Target, a DUF721 domain-containing protein from Gammaproteobacteria (the sequence may be one domain of it): MRNNSGLTPINYCFDSKDNNLPRILKHAAYLRELDRKFQSKLPLALRGLCSIANIRENLLVVICYSQLEASKVRMHSRVILQIIQQDFKITAKKLKIIIESS

Starting design, a 66-residue minibinder: PSFFQILLELFDKIEEKIIRMFENNRGSSDALEELIEILKKFAEKYQDYMEWIDERIDDDDEDDDN

The predicted pose of the binder on its target:
């Protein structure tokens, strides 16, 4: 007779077929930390007007919470892209602004 | 509140729960199970948020005329 010593695999709580939970949490933490650092590099007038939502190939996606904030962000898109390229070494040449109204 | 604000609130709740577990010097199964459920809810909402973003990017990539 054999016993597996009653040990449950420690990953059964997180073991869907591909461990999606750790991957998702890591990605969320990365973007949150990136956005924090990004805000600290922005001119004071632009801080808090947008948040980094995602980064795609050659595209920086930010989210704004009003048309007014989005207009200001769009007017300064060159500065925003310069900061992300120079200070964070991310090759994003286009800025996509998404407005989330609640 | 916005989806992004909801994600930030959930992230903050996760941090508070972890801190509370350390302060109470407890790893009770109830506390751990509650933390896992909060993490799962965060992951679900985060995936919904990423899909919502992707839908808006893909729609605009086709044609952005007003």
């Amino acid at each position: 007779m054999r016993n597996n010593s009653g040990l449950t695999p420690i990953n059964y709580c997180f073991d869907s077929k591909d461990n999606n939970l750790p991957r998702i949490l890591k990605h969320a933490a990365y973007l949150r930390e990136l956005d924090r650092k990004f805000q600290s590099k922005l001119p004071l007038a632009l801080r808090g007007l947008c948040s980094i939502a995602n980064i795609r190939e050659n595209l920086l996606v930010v989210i704004c919470y009003s048309q007014l904030e989005a207009s200001k962000v769009r007017m300064h898109s060159r500065v925003i892209l310069q900061i992300i390229q120079q200070d964070f070494k991310i090759t994003a040449k286009k800025l996509k602004i998404i407005i989330e109204s609640s | 509140p916005s989806f992004f604000q909801i994600l930030l609130e959930l992230f903050d709740k996760i941090e508070e729960k972890i801190i509370r577990m350390f302060e109470n010097n407890r790893g009770s199964s109830d506390a751990l199970e509650e933390l896992i459920e909060i993490l799962k809810k965060f992951a679900e909402k985060y995936q919904d948020y990423m899909e919502w973003i992707d839908e808006r990017i893909d729609d605009d990539d086709e044609d952005d005329d007003n």

The site on the target combined two surfaces. Its helices offered a greasy patch (Leu21, Ile24, Leu25, Ala28, Leu31) edged by charged Arg32, Asp35 and Arg36. Its strands offered a second patch (Ala53, Leu59, Val61, Ile63, Ile98) with Arg56, Lys96 and Glu100 around it, and Tyr65 sat in a nearby loop. The binder met this site with two helices. In the starting design, helix 1 placed Phe4, Leu8, Phe11, Asp12 and Glu15 against the target, while helix 2 ran from Leu39 on the helical patch to Asp60 beside Lys96.

No measured affinities support what follows: the structures and the outcomes are all computed predictions.

### Variant 1: F3T + K40L + F42Y

The substitutions were F3T at the start of helix 1, with K40L and F42Y in helix 2. Next to the incumbent, here the starting design, the variant was predicted to bind about equally well, so the incumbent stayed. Leu40 packed on the target's Leu21, which Lys40 had hardly reached, but Tyr42 lost Phe42's packing on Leu25 and Ala28. The pose also shifted: Glu15 lost its salt bridge with Arg32, while Gln5 gained a hydrogen bond to Asp35. Gains and losses may simply have offset each other.

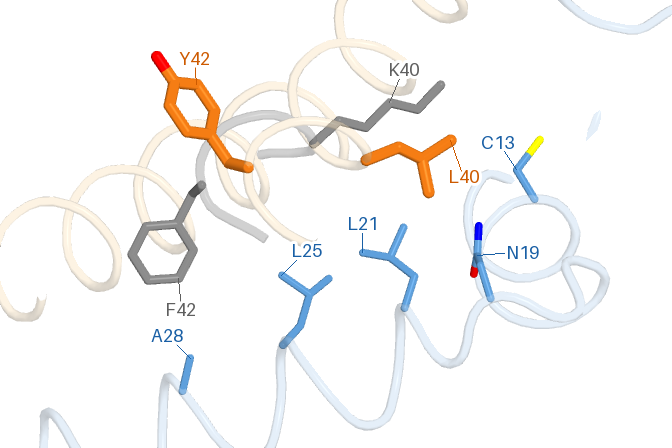
Close-up of K40L and F42Y, with the old side chains in gray, the new ones in orange and the target's Cys13, Asn19, Leu21, Leu25 and Ala28 in blue. The close-ups each come from a single predicted structure, whose polar contacts are dashed; only those that persist from model to model count as bonds in the text.

### Variant 2: F3T

The substitution was F3T alone, at the start of helix 1. The variant showed improved predicted binding to the target and became the new incumbent. Phe3 had met Glu100 only through a backbone hydrogen bond. Thr3 kept that bond and added another hydrogen bond to Glu100. The likely reason is polarity: a hydroxyl suits an acidic neighbor better than a phenyl ring does. Tyr49 also gained a hydrogen bond to Glu100, though Trp52 lost its packing on Ile63.

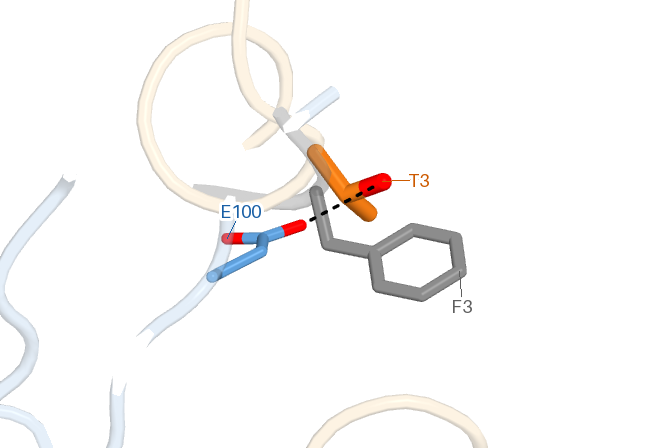
Close-up of F3T, with the target's Glu100.

### Variant 3: Y46F + D60G

The substitutions were Y46F in the middle of helix 2 and D60G near its end. Judged against the incumbent, the variant's predicted hold on the target was neither clearly firmer nor looser, and the incumbent stayed. Tyr46 had packed on Ile24, His27 and Ala28 and hydrogen-bonded to His27. Phe46 kept the packing on His27 and Ala28 but lost the hydrogen bond. Gly60, having no side chain, gave up Asp60's salt bridge with Lys96. As a pair, these losses appeared tolerable, perhaps because the aromatic ring at 46 remained.

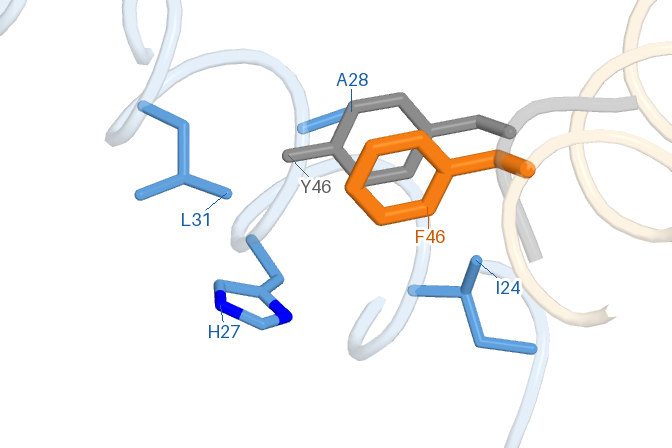
Close-up of Y46F, with the target's Ile24, His27, Ala28 and Leu31.

### Variant 4: I53Y

The substitution was I53Y, in the part of helix 2 that faced the target's strands. Next to the incumbent, the variant was predicted to bind far worse, and it was not carried forward. Ile53 had packed on Ile98. With Tyr53 the prediction gave no trustworthy placement, so no new contacts can be described. A plausible reason is size: tyrosine is much bulkier than isoleucine, and brings a polar hydroxyl to a greasy surface.

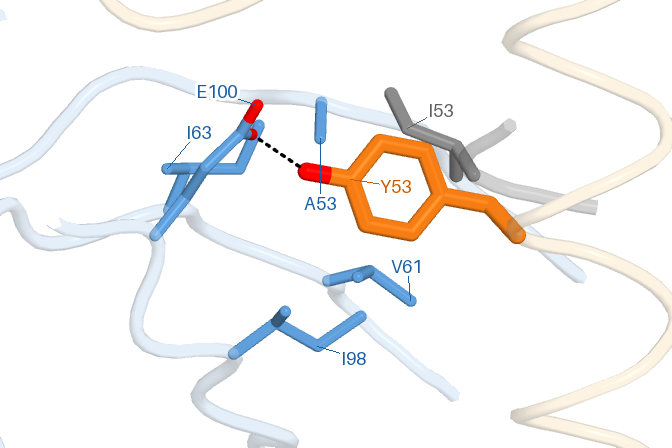
Close-up of I53Y, with the target's Ala53, Val61, Ile63, Ile98 and Glu100.

### Variant 5: T3S + D12E + L39D

The substitutions were T3S and D12E in helix 1, with L39D at the start of helix 2's contact surface. The variant showed reduced predicted binding to the target, and the incumbent stayed. Ser3 kept both hydrogen bonds to Glu100, and Glu12 kept the packing and salt bridge with Arg32. Asp39 lost Leu39's contact with Leu21, though it still touched Leu25 and reached Cys13. A charged side chain on this greasy patch is the likeliest problem, but the three changes were not separated, and Phe4 and Phe11 lost contacts too.

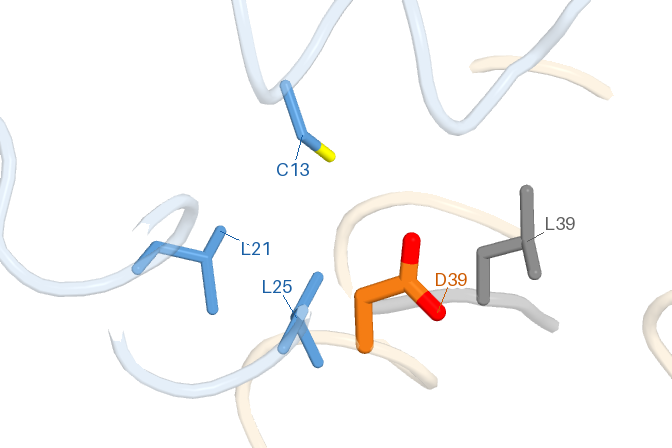
Close-up of L39D, with the target's Cys13, Leu21 and Leu25.

### Variant 6: Q47D + M50I

The substitutions were Q47D and M50I, both in the middle of helix 2. Judged against the incumbent, the variant's predicted hold on the target was far looser, and it was dropped. Gln47 had packed on Ile24 and Met50 on Asn54. Neither replacement had a reliable predicted position. Asp47 would have set a negative charge near greasy Ile24, which may have contributed, but the share of each substitution is unknown.

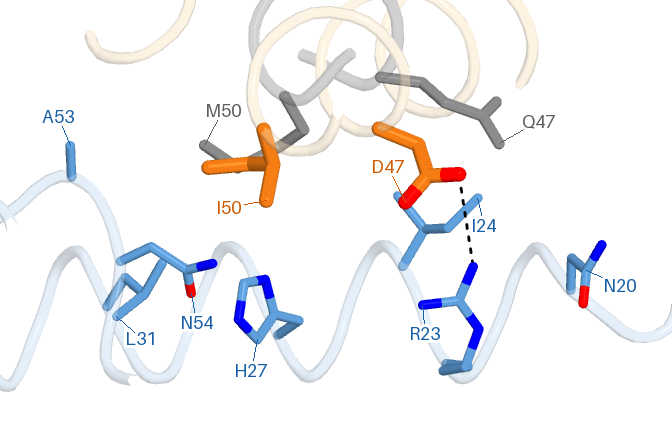
Close-up of Q47D and M50I, with the target's Asn20, Arg23, Ile24, His27, Leu31, Ala53 and Asn54.

### Variant 7: Y49V + M50S

The substitutions were Y49V and M50S, neighbors in helix 2. Next to the incumbent, the variant was predicted to bind far worse, and the incumbent stayed. Tyr49 had packed on Ile63 and Glu100 and hydrogen-bonded to Glu100, while Met50 had packed on Asn54. The new residues could not be placed with confidence. Valine cannot form a side-chain hydrogen bond, and serine is far smaller than methionine, so both changes probably removed useful interactions. Which mattered more cannot be said.

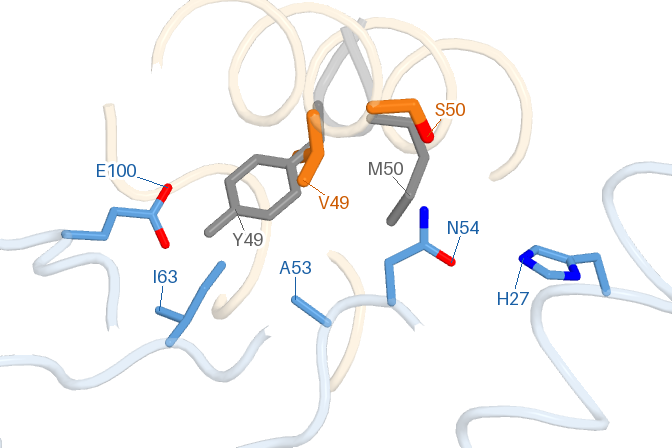
Close-up of Y49V and M50S, with the target's His27, Ala53, Asn54, Ile63 and Glu100.

### Variant 8: A43V + Y46H

The substitutions were A43V and Y46H, one helical turn apart in helix 2. The variant showed reduced predicted binding to the target and was not carried forward. Val43 kept Ala43's packing on Ile24 and added Leu21. His46 stayed on Ile24 and Ala28 but lost both the packing and the hydrogen bond to His27. Farther off, Phe4, Gln5 and Tyr49 lost contacts with Ala53, Tyr65 and Glu100. Histidine's smaller, more polar ring may suit this patch less well, though A43V could equally have been at fault.

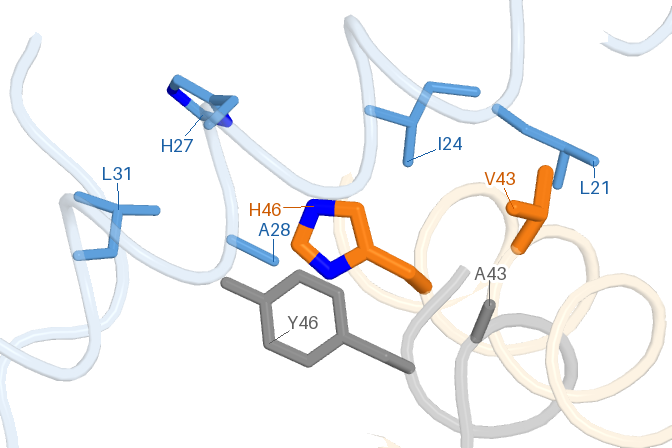
Close-up of A43V and Y46H, with the target's Leu21, Ile24, His27, Ala28 and Leu31.

### Variant 9: I53H + I57H

The substitutions were I53H and I57H, on the strand-facing part of helix 2. Judged against the incumbent, the variant's predicted hold on the target was far looser, and the incumbent stayed. Ile53 had packed on Ile98, and Ile57 on Arg56, Leu59 and Val61. Neither histidine had a dependable predicted placement. Two polar rings replacing two greasy side chains is a poor match for this largely hydrophobic surface, which probably explains the result, although the pair was not split.

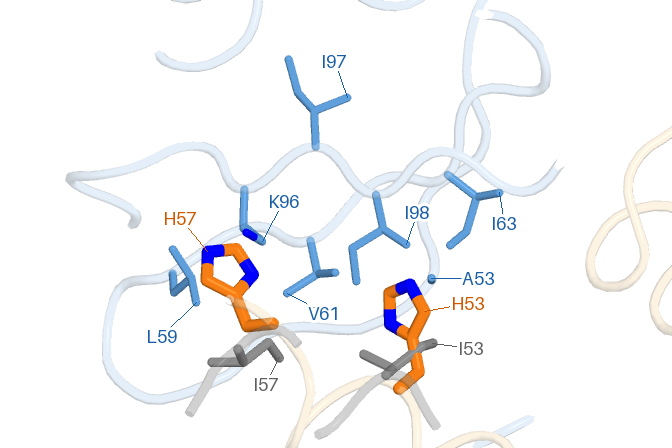
Close-up of I53H and I57H, the variant laid onto the earlier design's pose, with the target's Ala53, Leu59, Val61, Ile63, Lys96, Ile97 and Ile98.

### Variant 10: A43M

The substitution was A43M, in helix 2 against the target's helical patch. Next to the incumbent, the variant was predicted to bind worse, and it was set aside. Met43 kept the packing on Ile24 and added Leu21, yet contacts at the other end of the site disappeared: Phe4 with Ala53, Gln5 with Tyr65, and Tyr49's hydrogen bond to Glu100. The longer side chain may have cost more through this disturbance than it gained locally.

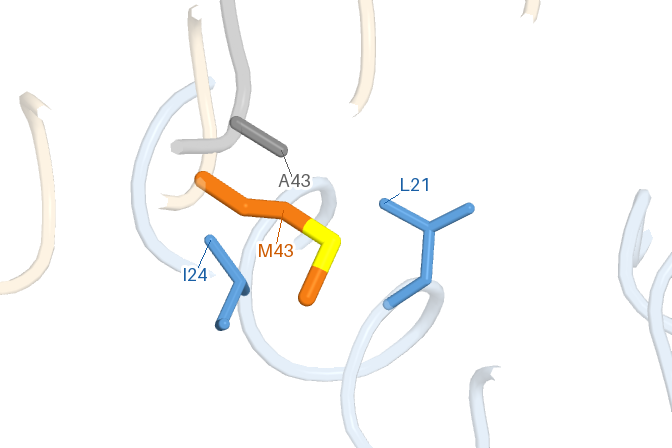
Close-up of A43M, with the target's Leu21 and Ile24.

### Variant 11: F4A + K40L

The substitutions were F4A in helix 1 and K40L in helix 2. The variant showed reduced predicted binding to the target, and the incumbent stayed. Phe4 had packed on Ser51, Ile52 and Ala53, whereas Ala4 only grazed Tyr65 and Glu100. Leu40 stayed at the margin of Leu21, much as Lys40 had. The lost bulk at position 4 is the likelier cause, but the pair was not separated.

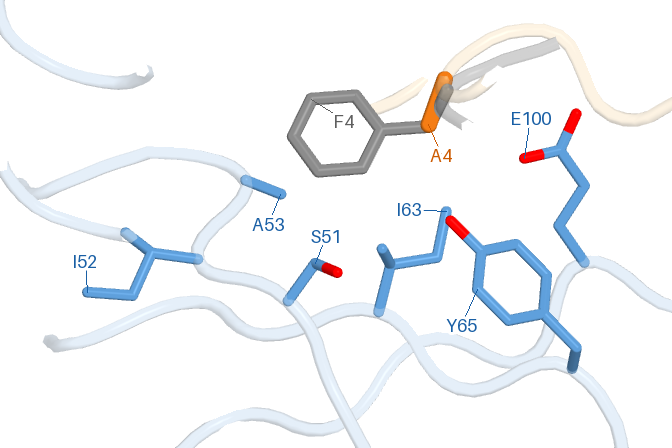
Close-up of F4A, with the target's Ser51, Ile52, Ala53, Ile63, Tyr65 and Glu100.

### Variant 12: L39Y + A43D + I57L

The substitutions were L39Y, A43D and I57L, spread along helix 2. Judged against the incumbent, the variant's predicted hold on the target was far looser, and it was not kept. Leu39 had packed on Leu21 and Leu25, Ala43 on Ile24, and Ile57 on Arg56, Leu59 and Val61. No replacement had a credible predicted position. Asp43 would have put a charge against greasy Ile24, a likely contributor, but the three effects cannot be told apart.

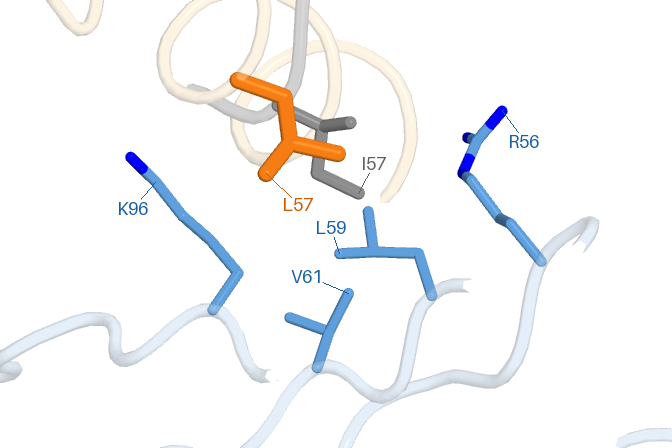
Close-up of I57L, with the target's Arg56, Leu59, Val61 and Lys96.

### Variant 13: D12I

The substitution was D12I, in helix 1 beside the target's Arg32. Next to the incumbent, the variant was predicted to bind worse, and the incumbent stayed. Asp12 had both packed on Arg32 and formed a salt bridge with it. Ile12 kept only the packing. Phe11 gained Leu25 and Ile36 gained Cys13, but these apparently did not compensate. The loss of a negative charge facing a positive one is the simplest explanation.

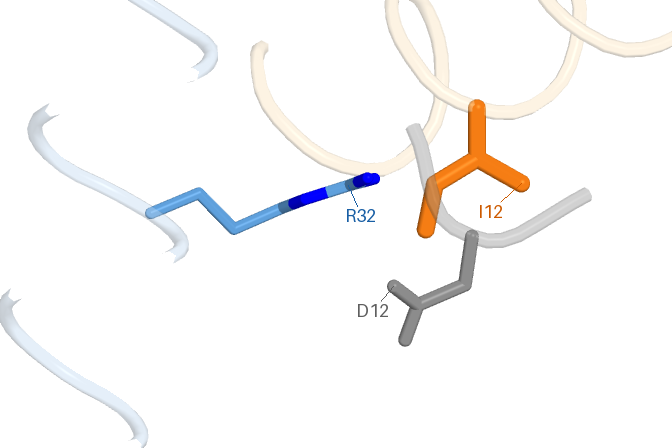
Close-up of D12I, with the target's Arg32.

### Variant 14: L39F + A43L

The substitutions were L39F and A43L, both on helix 2's side of the helical patch. The variant showed reduced predicted binding to the target and went no further. Phe39 exchanged Leu21 for Ile10 while keeping Leu25. Leu43 spread from Ile24 onto Phe14, Leu21 and Leu25. Meanwhile Phe42 lost Leu25 and Ala28, and Phe11 lost Ala29. The added bulk may have displaced neighbors that already fitted, though neither substitution was tested alone here.

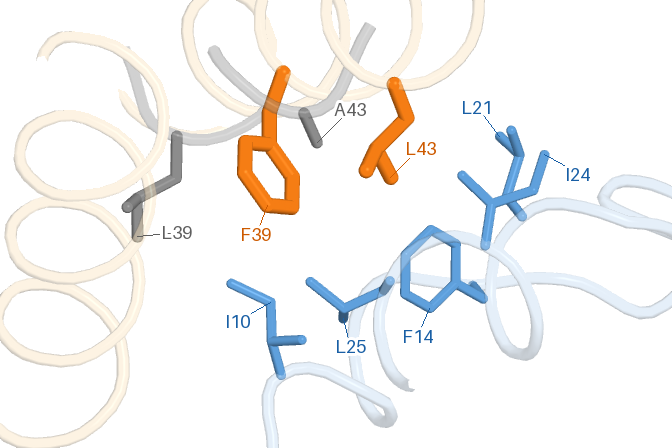
Close-up of L39F and A43L, with the target's Ile10, Phe14, Leu21, Ile24 and Leu25.

### Variant 15: F4L + Y46F

The substitutions were F4L in helix 1 and Y46F in helix 2. Judged against the incumbent, the variant's predicted hold on the target was firmer, and it became the new incumbent. Leu4 kept Phe4's packing on Ala53 but gave up Ser51 and Ile52. Phe46 kept all of Tyr46's packing, on Ile24, His27 and Ala28, without the hydrogen bond to His27. Met50 gained Leu31. Both new side chains were still hydrophobic, which suits these surfaces, but the contacts do not show which one brought the gain.

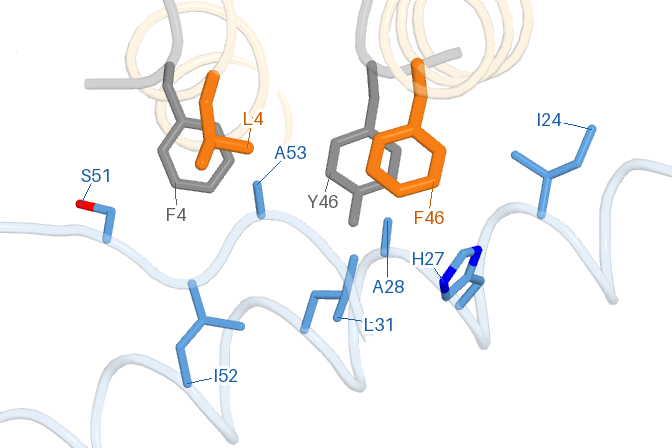
Close-up of F4L and Y46F, with the target's Ile24, His27, Ala28, Leu31, Ser51, Ile52 and Ala53.

### Variant 16: E23K + D65V

The substitutions were E23K in helix 1 and D65V in the loop at the binder's tail. Next to the incumbent, the variant was predicted to bind better, and it was carried forward. Neither position had a steady contact with the target before or after the change. Both substitutions removed a negative charge from a strongly acidic binder, but the contacts do not explain the improvement.

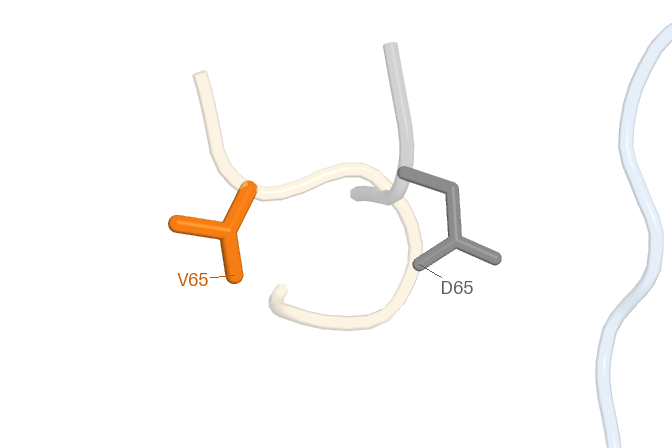
Close-up of D65V, the old binder laid onto the new pose, with no target residue close enough to be drawn.

### Variant 17: I53L

The substitution was I53L, on the strand-facing part of helix 2. The variant showed essentially unchanged predicted binding to the target, and the incumbent stayed. Leu53 kept Ile53's packing on Ala53 and Ile98 and added Val61. Gln5 gained a hydrogen bond to Tyr65, while Tyr49 lost its packing on Glu100. Leucine and isoleucine are similar in size and greasiness, which probably accounts for the small effect.

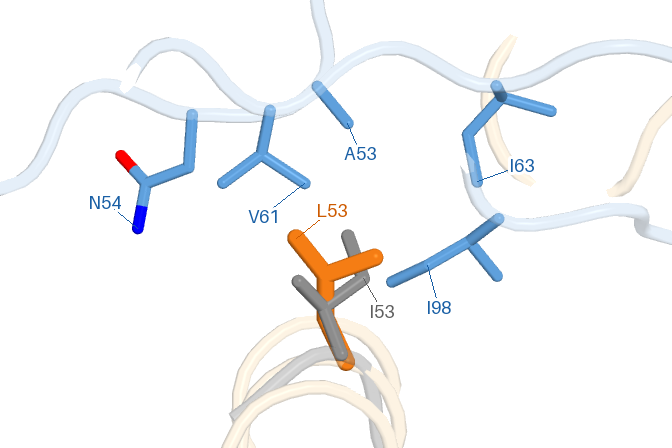
Close-up of I53L, with the target's Ala53, Asn54, Val61, Ile63 and Ile98.

### Variant 18: I36M + I38M + Y49R

The substitutions were I36M, I38M and Y49R, all in helix 2. Judged against the incumbent, the variant's predicted hold on the target was firmer, and it became the incumbent. Met36 only brushed Leu21, and Met38 touched nothing steadily, just as Ile38 had not. Tyr49 had packed on and hydrogen-bonded to Glu100; Arg49 formed a salt bridge with it instead. Pairing opposite charges is the likeliest source of the gain, but the three substitutions were not tested separately.

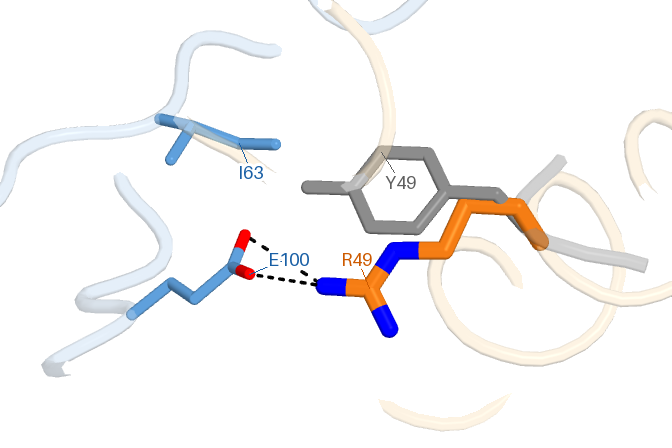
Close-up of Y49R, with the target's Ile63 and Glu100.

### The final design

The last incumbent was the best design overall. It carried F3T, F4L, E23K, I36M, I38M, Y46F, Y49R and D65V, and was predicted to bind far better than the starting design, with a confidently modelled interface.

Final design: PSTLQILLELFDKIEEKIIRMFKNNRGSSDALEELMEMLKKFAEKFQDRMEWIDERIDDDDEDDVN

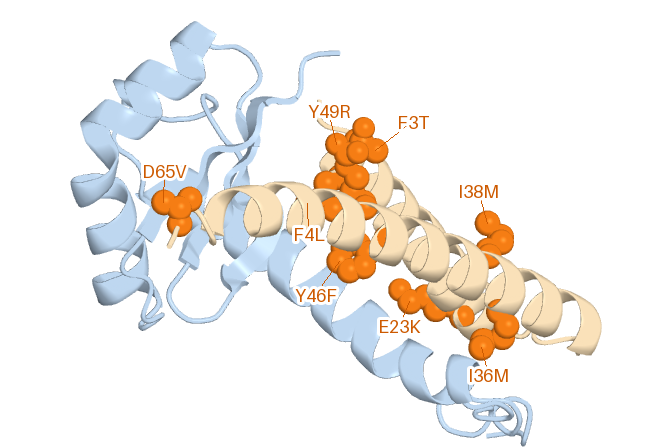
The whole final complex, with the target in pale blue, the binder in pale orange and the side chains that differ from the start as orange spheres.

### What this target wants from a binder

On the target's helical patch, the predictions favored hydrophobic side chains that fitted without crowding. Leu39, Phe42, Ala43 and Phe46 carried this part in the final design. Position 43 was best left as alanine: methionine alone was worse, and valine, leucine and aspartate each appeared in weaker combinations. Position 46 accepted phenylalanine, so the hydrogen bond to His27 seemed dispensable. Every replacement of Leu39 came in a losing combination, which argues for caution rather than proof.

On the strand patch, position 53 wanted a compact aliphatic residue. Isoleucine and leucine were about equal, and tyrosine was far worse. Ile57 is best kept, although its replacements were tested only alongside others. Position 4 worked as leucine, while alanine there came in a weaker pair.

Charge should answer charge. Asp12 suited Arg32, and losing that salt bridge went with weaker predicted binding. Around Glu100, Thr3 helped on its own, and Arg49 came with a gain in a combination. The salt bridge from Asp60 to Lys96 looked less critical, since the pair that removed it held level.

The main things to avoid are charged or polar side chains facing the greasy patches, and added bulk at positions 43 and 53. Changes at Gln47 and Met50 also deserve care, because both combinations that touched Met50, one of them including Gln47, were predicted to be far worse. Finally, the gain from E23K + D65V is a reminder that positions away from the interface can matter to a prediction for reasons its contacts do not reveal.